# A minibinder against a Rhodopseudomonas SecDF P1 head subdomain protein

The target is a SecDF P1 head subdomain domain-containing protein from Rhodopseudomonas, or possibly one domain of it.

Target sequence: MINSFSVVTGGRITERPIAFSLVYRRRRVDVELPDVVAIEAHEDITFVLPDGELKSFRAPRVAVTLAPRGQLQIQRLTTAHVGEVMKILVCNEVVSRPRIREPLGQHPTFNITANDFADAEALAVKMRRGWVRPELRVVGGVTT

Starting binder: MIELEYEKNGLTLSMEIYSSKGSYKLVVNIEDGGKIERFRFQTSDKEYFKDVIRSFKELLDSLK

Computed backbone of the complex, before any changes:
């Protein structure tokens, strides 16, 4: 019996690329792109003064906004491990090691810090492209 | 804990700053007319942490 997972959308089998993963020791959550609402690279935080003037200060980052399912996935893992250091992976490579001070996923958006805007843009591109697990890439090769 | 704060003309800006065991967290709060925006950052990069704090202080100093 083939134990593969397939998603049928409009009668077609589709791959579900992973936007990022959250890892603690041997525990792992892979958040798939359909569960990510937005991935936005920013250089600044900008706001409007009461007189209408724009002000900003520098905080280069990738803002990741999650759908409710994605929020639940990371909330479950992080709630169990408040106070611990976790790894955030993009394309299966570590990009951040936050200490969890409160469960992630209680708010739709979280930020991954970047050294500058160019690094934030490059990271956002990687996340939007997604990562496909190696075993799932072989599914089409079963034709042999 | 709020470490930096500005309040004038219905605008409140604040930054909460946390540091423990080489782990850094910033929470930026922007409140205007009852609307609140909150930005949360966690990093192990001390220089990033210092740079964001400095940039925010410079912004606060520029407000009248």
């Amino acid at each position: 019996m083939i134990n593969s997972f397939s998603v049928v959308t409009g009668g077609r089998i589709t791959e579900r690329p992973i936007a990022f993963s959250l890892v603690y020791r041997r525990r792992r959550v892979d958040v798939e792109l359909p569960d990510v609402v937005a991935i936005e690279a920013h250089e600044d935080i900008t706001f409007v003064l009461p007189d209408g003037e724009l002000k900003s200060f520098r905080a280069p980052r990738v803002a990741v906004t999650l759908a409710p399912r994605g929020q639940l996935q990371i909330q479950r893992l992080t709630t169990a491990h408040v106070g611990e250091v976790m790894k955030i992976l993009v394309c299966n490579e570590v990009v951040s090691r936050p200490r969890i001070r409160e469960p992630l996923g209680q708010h739709p958006t979280f930020n991954i810090t970047a050294n500058d805007f160019a690094d934030a843009e490059a990271l956002a591109v990687k996340m939007r492209r997604g990562w496909v697990r190696p075993e799932l890439r072989v599914v089409g090769g079963v034709t042999t | 804990m709020i470490e930096l704060e500005y309040e004038k003309n219905g605008l409140t800006l604040s930054m909460e700053i946390y540091s423990s065991k080489g782990s850094y967290k910033l929470v930026v709060n922007i409140e205007d007319g009852g609307k609140i925006e909150r930005f949360r950052f966690q990093t192990s990069d001390k220089e990033y942490f210092k740079d964001v704090i400095r940039s925010f202080k410079e912004l606060l100093d520029s407000l009248k």

All structures and outcomes here are predictions, with no measured affinities behind them.

## The helix end and the third strand

Round 1 makes the change Leu63Lys, at the end of the binder's helix, and the variant is far less likely to bind, by the model. Leu63 rests against target Leu49 and Lys55, whereas the lysine variant cannot be placed reliably on the target. The change probably removes a useful nonpolar contact while bringing two positive charges together. The starting design remains the incumbent, the best design so far.

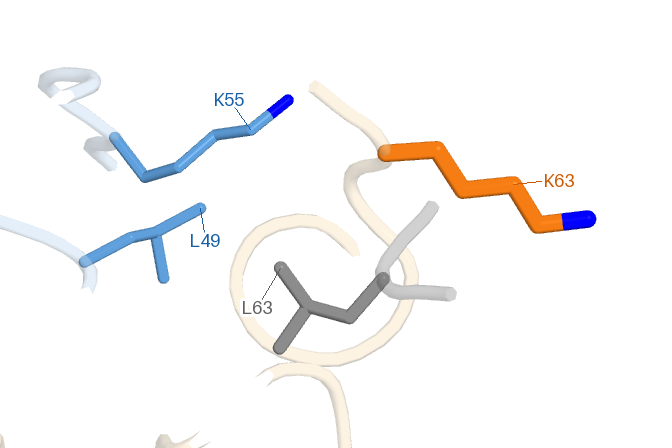
Leu63Lys laid onto the earlier pose beside target Leu49 and Lys55, with the old side chain gray, the new one orange and target residues blue. The close-ups each come from a single predicted structure, whose polar contacts are dashed; some don't hold up in repeat predictions, and the text doesn't count them.

Round 2 tries Val28Ile in the binder's third strand, and predicted affinity is essentially unchanged. Both side chains lie against target Phe57. The site seems to have room for an extra carbon without rewarding it, and valine stays.

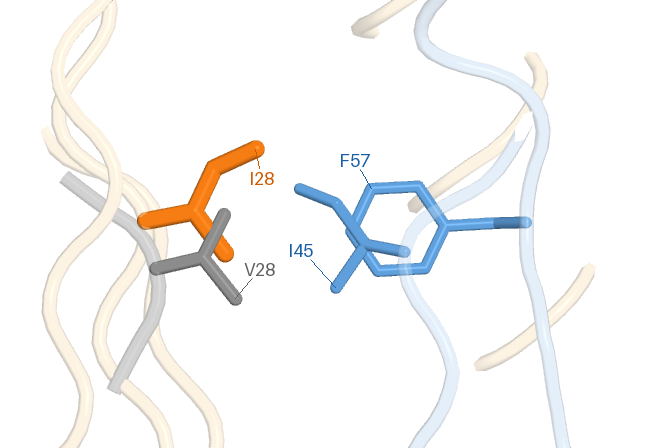
Val28Ile with target Ile45 and Phe57.

## The fourth strand and its surroundings

Round 3 combines Asp32Tyr in the third strand with Arg40Leu in the fourth, and the modelled interface improves greatly. Asp32 only grazes target Val48, while tyrosine lies against target Pro50. Leu40 keeps the backbone hydrogen bond to target Asn111 and exchanges contact with target His107 for Glu102. Elsewhere, binder Leu11 meets target Phe47, binder Ser23 hydrogen-bonds to target Arg101, and binder Arg38 forms a salt bridge with target Glu102.

Aromatic rings pair well with proline, and removing one arginine may free its neighbor to reach the glutamate, but the two contributions cannot be separated. Both changes are carried forward.

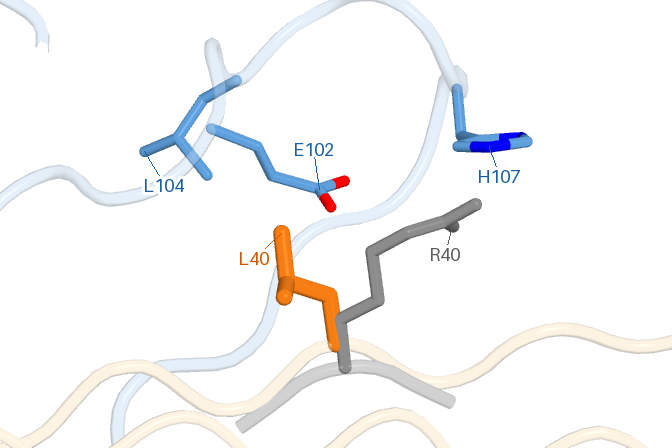
Arg40Leu with target Glu102, Leu104 and His107.

Round 4 introduces Tyr24Arg in the third strand with Phe39Trp and Leu40Phe in the fourth, a set expected to reduce affinity sharply. Arg24 finds no lasting partner, and Trp39 keeps target Ile45 while adding Arg61. Phe40 meets target Arg101 but gives up target Glu102 and the backbone bond to Asn111. Binder Ser20 loses its hydrogen bond to target Arg101, which now lies near the positive binder Lys25. The larger rings may displace the strand, though no single change can be blamed. The incumbent stands.

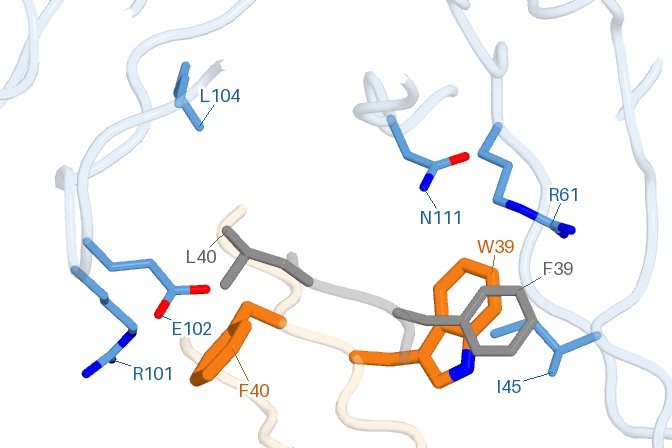
Phe39Trp and Leu40Phe among target Ile45, Arg61, Arg101, Glu102 and Asn111.

In round 5, Ser44Asp, in the loop after the fourth strand, is predicted to be helpful. Serine hardly reaches target Arg97, whereas aspartate settles against it. A negative side chain plausibly suits this positive neighbor, although no salt bridge is seen. Asp44 joins the incumbent.

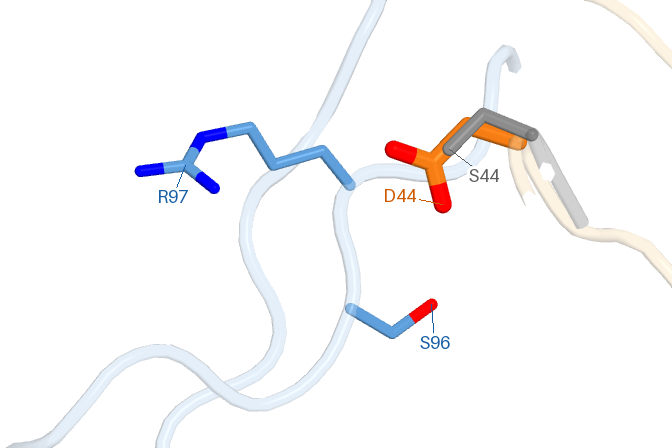
Ser44Asp beside target Ser96 and Arg97.

Round 6 tests Phe39Tyr, which is predicted to be harmless but no real gain. Either ring covers target Ile45, so the hydroxyl appears to add little. Binder Tyr18 also comes against target Arg101, without evident benefit. Phe39 is retained.

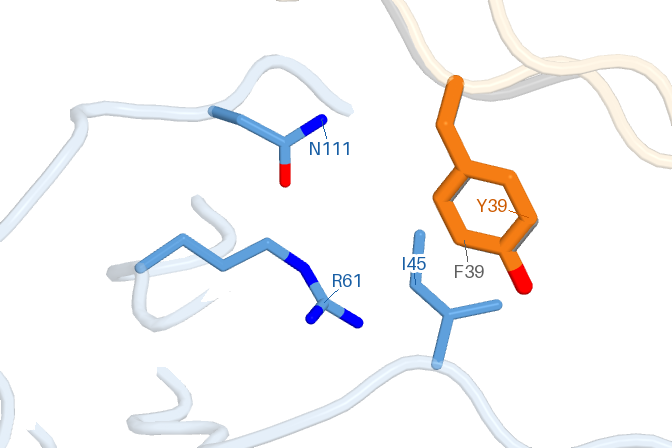
Phe39Tyr with target Ile45, Arg61 and Asn111.

## The edges of the sheet and helix

Round 7 joins Phe39Tyr to Glu31Ile in the third strand and Tyr48Gln in the helix, and the variant is predicted to bind about as well as the incumbent. Binder position 31 stays out of steady contact, and Tyr39 stays on target Ile45. Tyr48 hydrogen-bonds to the backbone of target Pro60 and lies across Pro60, Thr113 and Ala114. Glutamine leaves the proline and bonds to target Thr113 and Asn115, while binder Phe41 and Thr43 also engage Thr113. Gains and losses may cancel, and nothing is adopted.

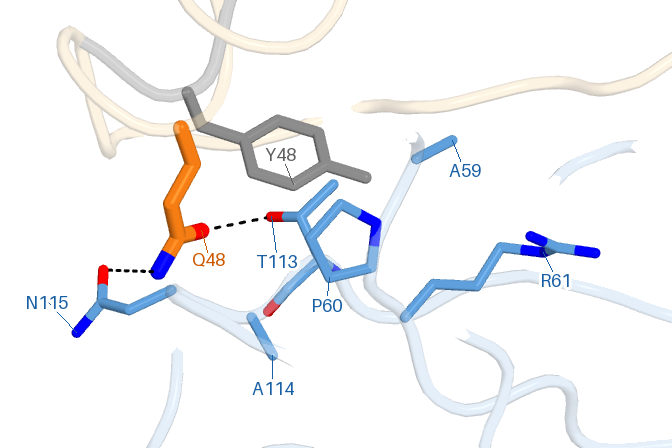
Tyr48Gln among target Pro60, Thr113, Ala114 and Asn115.

Round 8 brings Leu11Phe in the second strand, Gly22Asn in a loop and Ser62Glu in the helix, together expected to enhance affinity. Where Leu11 touches target Phe47, the broader phenylalanine spans Phe47, Leu49 and Pro50. Ser62 only brushes target Lys55, but the longer, negative glutamate forms a salt bridge with it. Asn22, like glycine, has no regular partner, and binder Tyr18 gains contact with target Arg101. Fuller nonpolar coverage and charge pairing are both plausible causes, neither tested alone. All three changes enter the incumbent.

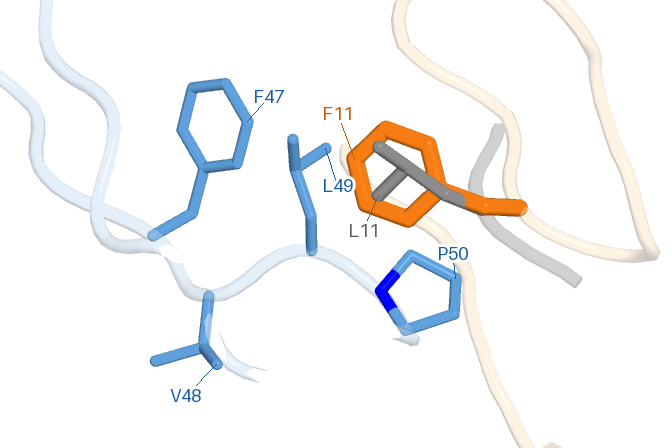
Leu11Phe with target Phe47, Val48, Leu49 and Pro50.

Round 9 makes Tyr32Lys, and the modelled interface holds level. The ring's contact with target Pro50 gives way to a hydrogen bond with the backbone of target Val48, and binder Val28 picks up target Ile45. A ring thus seems dispensable here, perhaps because binder Phe11 now also covers the proline. The incumbent keeps tyrosine.

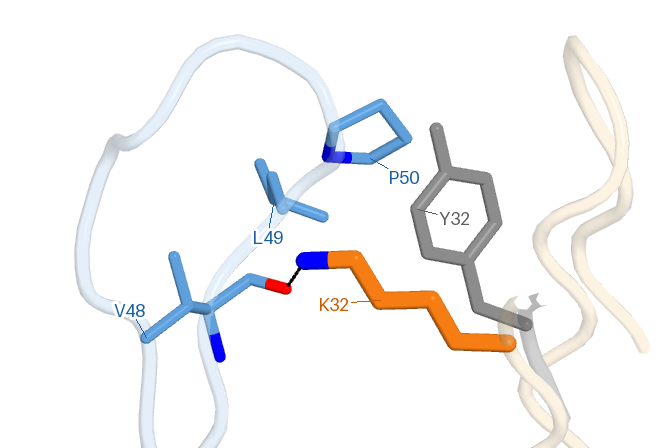
Tyr32Lys near target Val48, Leu49 and Pro50.

Round 10 pairs Ser23Glu with Val28Ser in the third strand, leaving a design much less likely to bind, by the model. Ser23 touches target Arg99 and hydrogen-bonds to target Arg101 through both backbone and side chain, while Val28 meets target Phe57. No dependable arrangement emerges for the variant. Glutamate might be too long despite its complementary charge, or serine too small and polar beside the aromatic ring. Both are dropped.

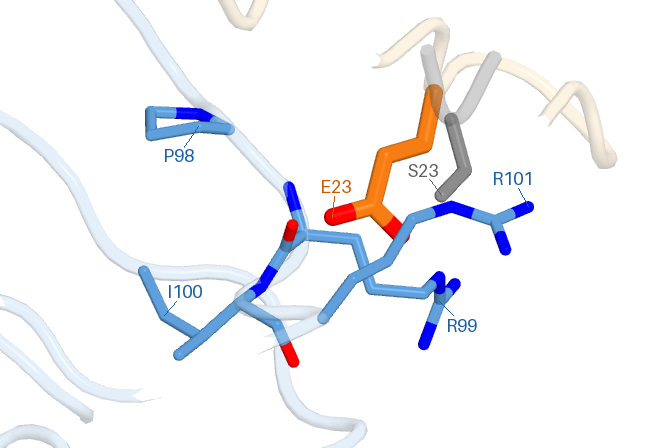
Ser23Glu laid onto the earlier pose, with target Pro98, Arg99, Ile100 and Arg101.

## Around target Pro60

Round 11 combines Phe41Met in the fourth strand with Tyr48Phe and Ser55Arg in the helix, and is predicted to be very harmful. In the incumbent, Phe41 nestles among target Ile45, Ala59, Arg61 and Asn111, while Tyr48 and Ser55 hydrogen-bond to the target backbone at Pro60 and Arg58, respectively. The variant's position is too uncertain to show new contacts. Losing a ring and both hydroxyls could contribute, as could putting arginine beside target Arg58. The incumbent is unchanged.

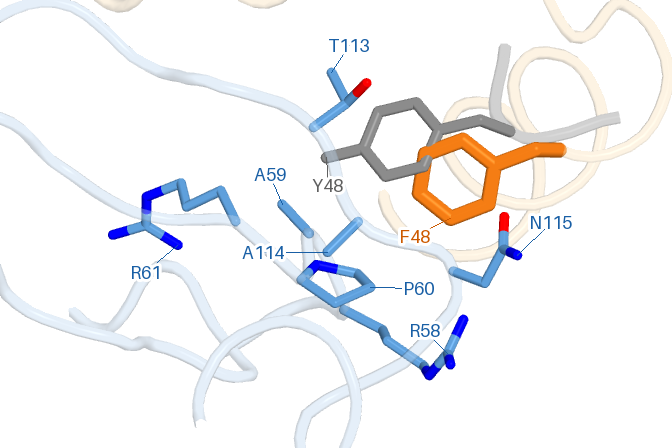
Tyr48Phe laid onto the earlier pose, near target Pro60, Thr113 and Ala114.

Round 12 takes Tyr48Gln alone, and the variant is predicted to bind worse. Glutamine again trades target Pro60 for hydrogen bonds to Thr113 and Asn115, and binder Thr43 again bonds to target Thr113, but binder Phe41 loses target Ala59. The new polar contacts apparently fail to replace the ring and its bond to the backbone. The neutral result of round 7 may have depended on its companion changes or its earlier background. Tyr48 stays.

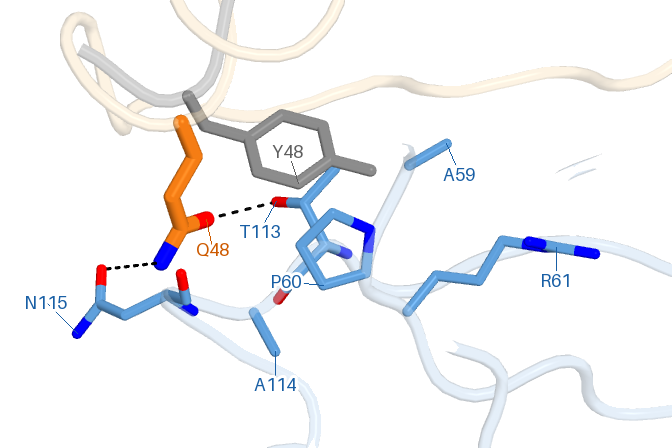
Tyr48Gln with target Ala59, Pro60, Thr113 and Asn115.

## The sheet and helix around target Phe47 and Phe57

Round 13 couples Tyr18Arg in the second strand with Phe56Val in the helix, and the modelled interface deteriorates markedly. Arg18 still touches target Arg101, as tyrosine does, but now sets like charges side by side. Val56 still reaches target Phe57, with a much smaller side chain. Repulsion, thinner nonpolar packing or both could account for the loss, and neither change is kept.

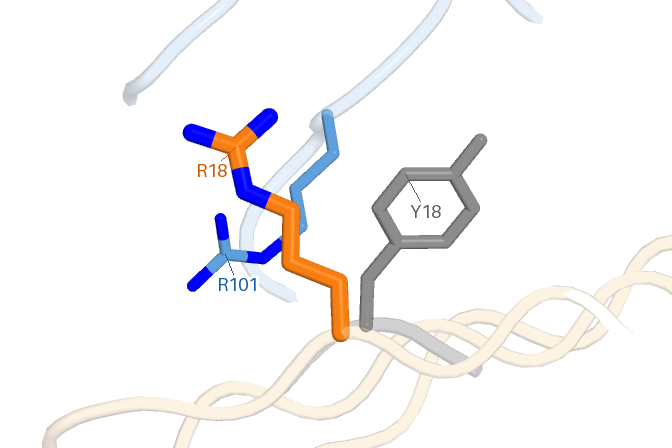
Tyr18Arg beside target Arg101.

Round 14 tries Tyr32Phe with Tyr48Gln, a pair expected to reduce affinity greatly. The binder shifts on the target: position 32 leaves target Pro50 for Arg61 and Thr113, and Gln48 has no stable partner. Binder Ser23 loses its hydrogen bonds to target Arg101, and binder Leu40 parts from target Glu102. Weaker anchoring at position 48 may permit the move, but the share of Tyr32Phe is unknown. The incumbent remains.

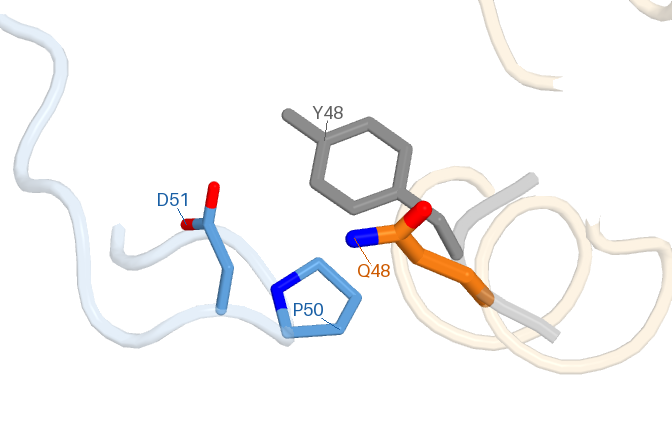
Tyr48Gln with the old binder laid onto the new pose, showing target Pro50 and Asp51.

Round 15 places Asn29Tyr in the third strand and Asp51Asn and Val52Tyr in the helix, and by the model the variant is far less likely to bind. Neither Asn29 nor Asp51 consistently touches the target, whereas Val52 fits against target Phe57 and Ala59. The variant yields no trustworthy complex. Crowding by Tyr52 is a reasonable guess, though the other changes could act through the binder's fold. All three are set aside.

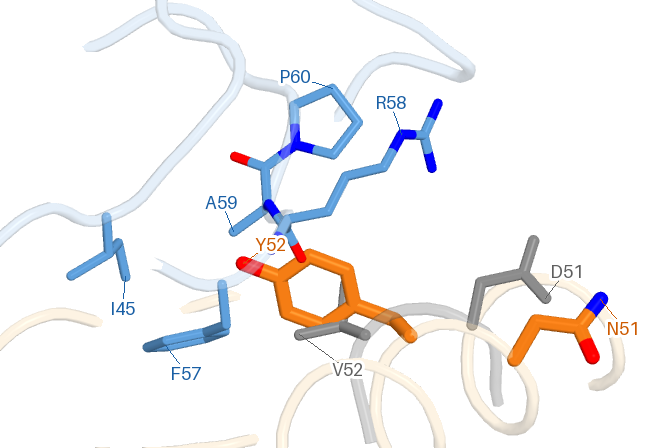
Val52Tyr and Asp51Asn laid onto the earlier pose, with target Ile45, Phe57, Arg58, Ala59 and Pro60.

Round 16 combines Leu13Phe in the second strand with Val28Ile, and the design is predicted to bind far worse. Phe13 keeps leucine's contact with target Phe47 and adds Phe57, which Ile28 also touches, as valine does. These contacts do not explain the loss. Because Val28Ile alone is neutral in the starting design, suspicion falls on Phe13, which may overfill the site. Neither change is adopted.

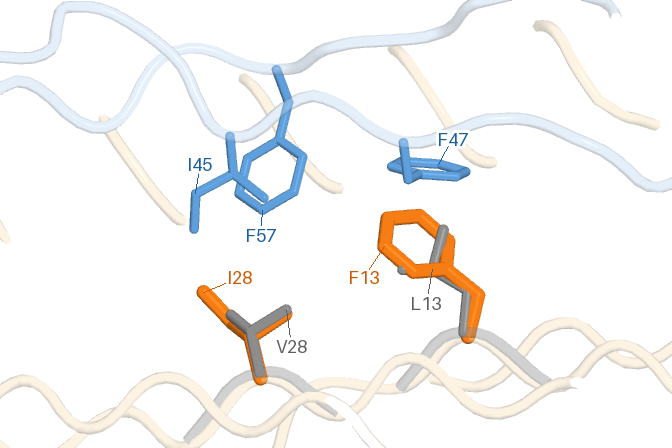
Val28Ile and Leu13Phe with target Ile45, Phe47 and Phe57.

## The whole interface

The best design overall is the incumbent from round 8, carrying Leu11Phe, Gly22Asn, Asp32Tyr, Arg40Leu, Ser44Asp and Ser62Glu. It is predicted to bind far better than the start, and its interface is modelled with confidence.

Final binder: MIELEYEKNGFTLSMEIYSSKNSYKLVVNIEYGGKIERFLFQTDDKEYFKDVIRSFKELLDELK

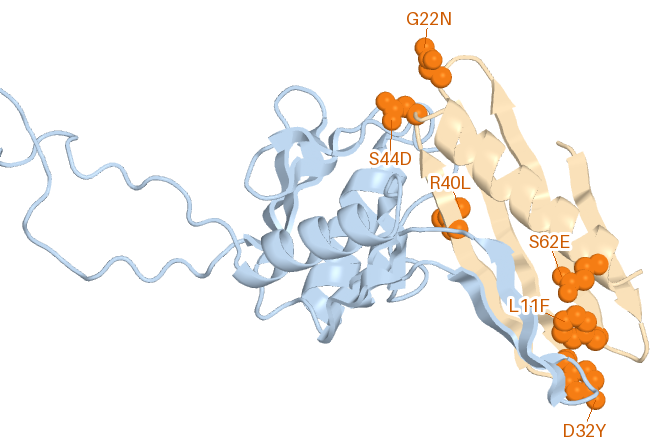
The final complex, with the target pale blue, the binder pale orange and side chains that differ from the start as orange spheres.

The predictions favor a closely fitted nonpolar surface over target Ile45, Phe47, Leu49, Pro50 and Phe57. The binder supplies rings at positions 11, 39, 41 and 56, and aliphatic side chains at 13, 28, 30, 52, 59 and 63. There is some latitude, since isoleucine at 28, lysine at 32 and tyrosine at 39 are each tolerated.

Around that surface, they favor complementary charge: binder Asp44 by target Arg97, the only gain traced to a single change, along with binder Glu62 by target Lys55, and binder Lys25 and Arg38 by target Glu102. They also favor keeping the hydrogen-bonding Ser23, Tyr48 and Ser55 of the binder, and a leucine at 40 with its backbone bonded to target Asn111.

The predictions argue most directly against lysine at binder position 63 and, less strongly, glutamine at 48. On the weaker evidence of combined changes, they also discourage added positive charge beside target Arg101, bulky rings at binder positions 13, 40 and 52, and smaller side chains at 28 and 56.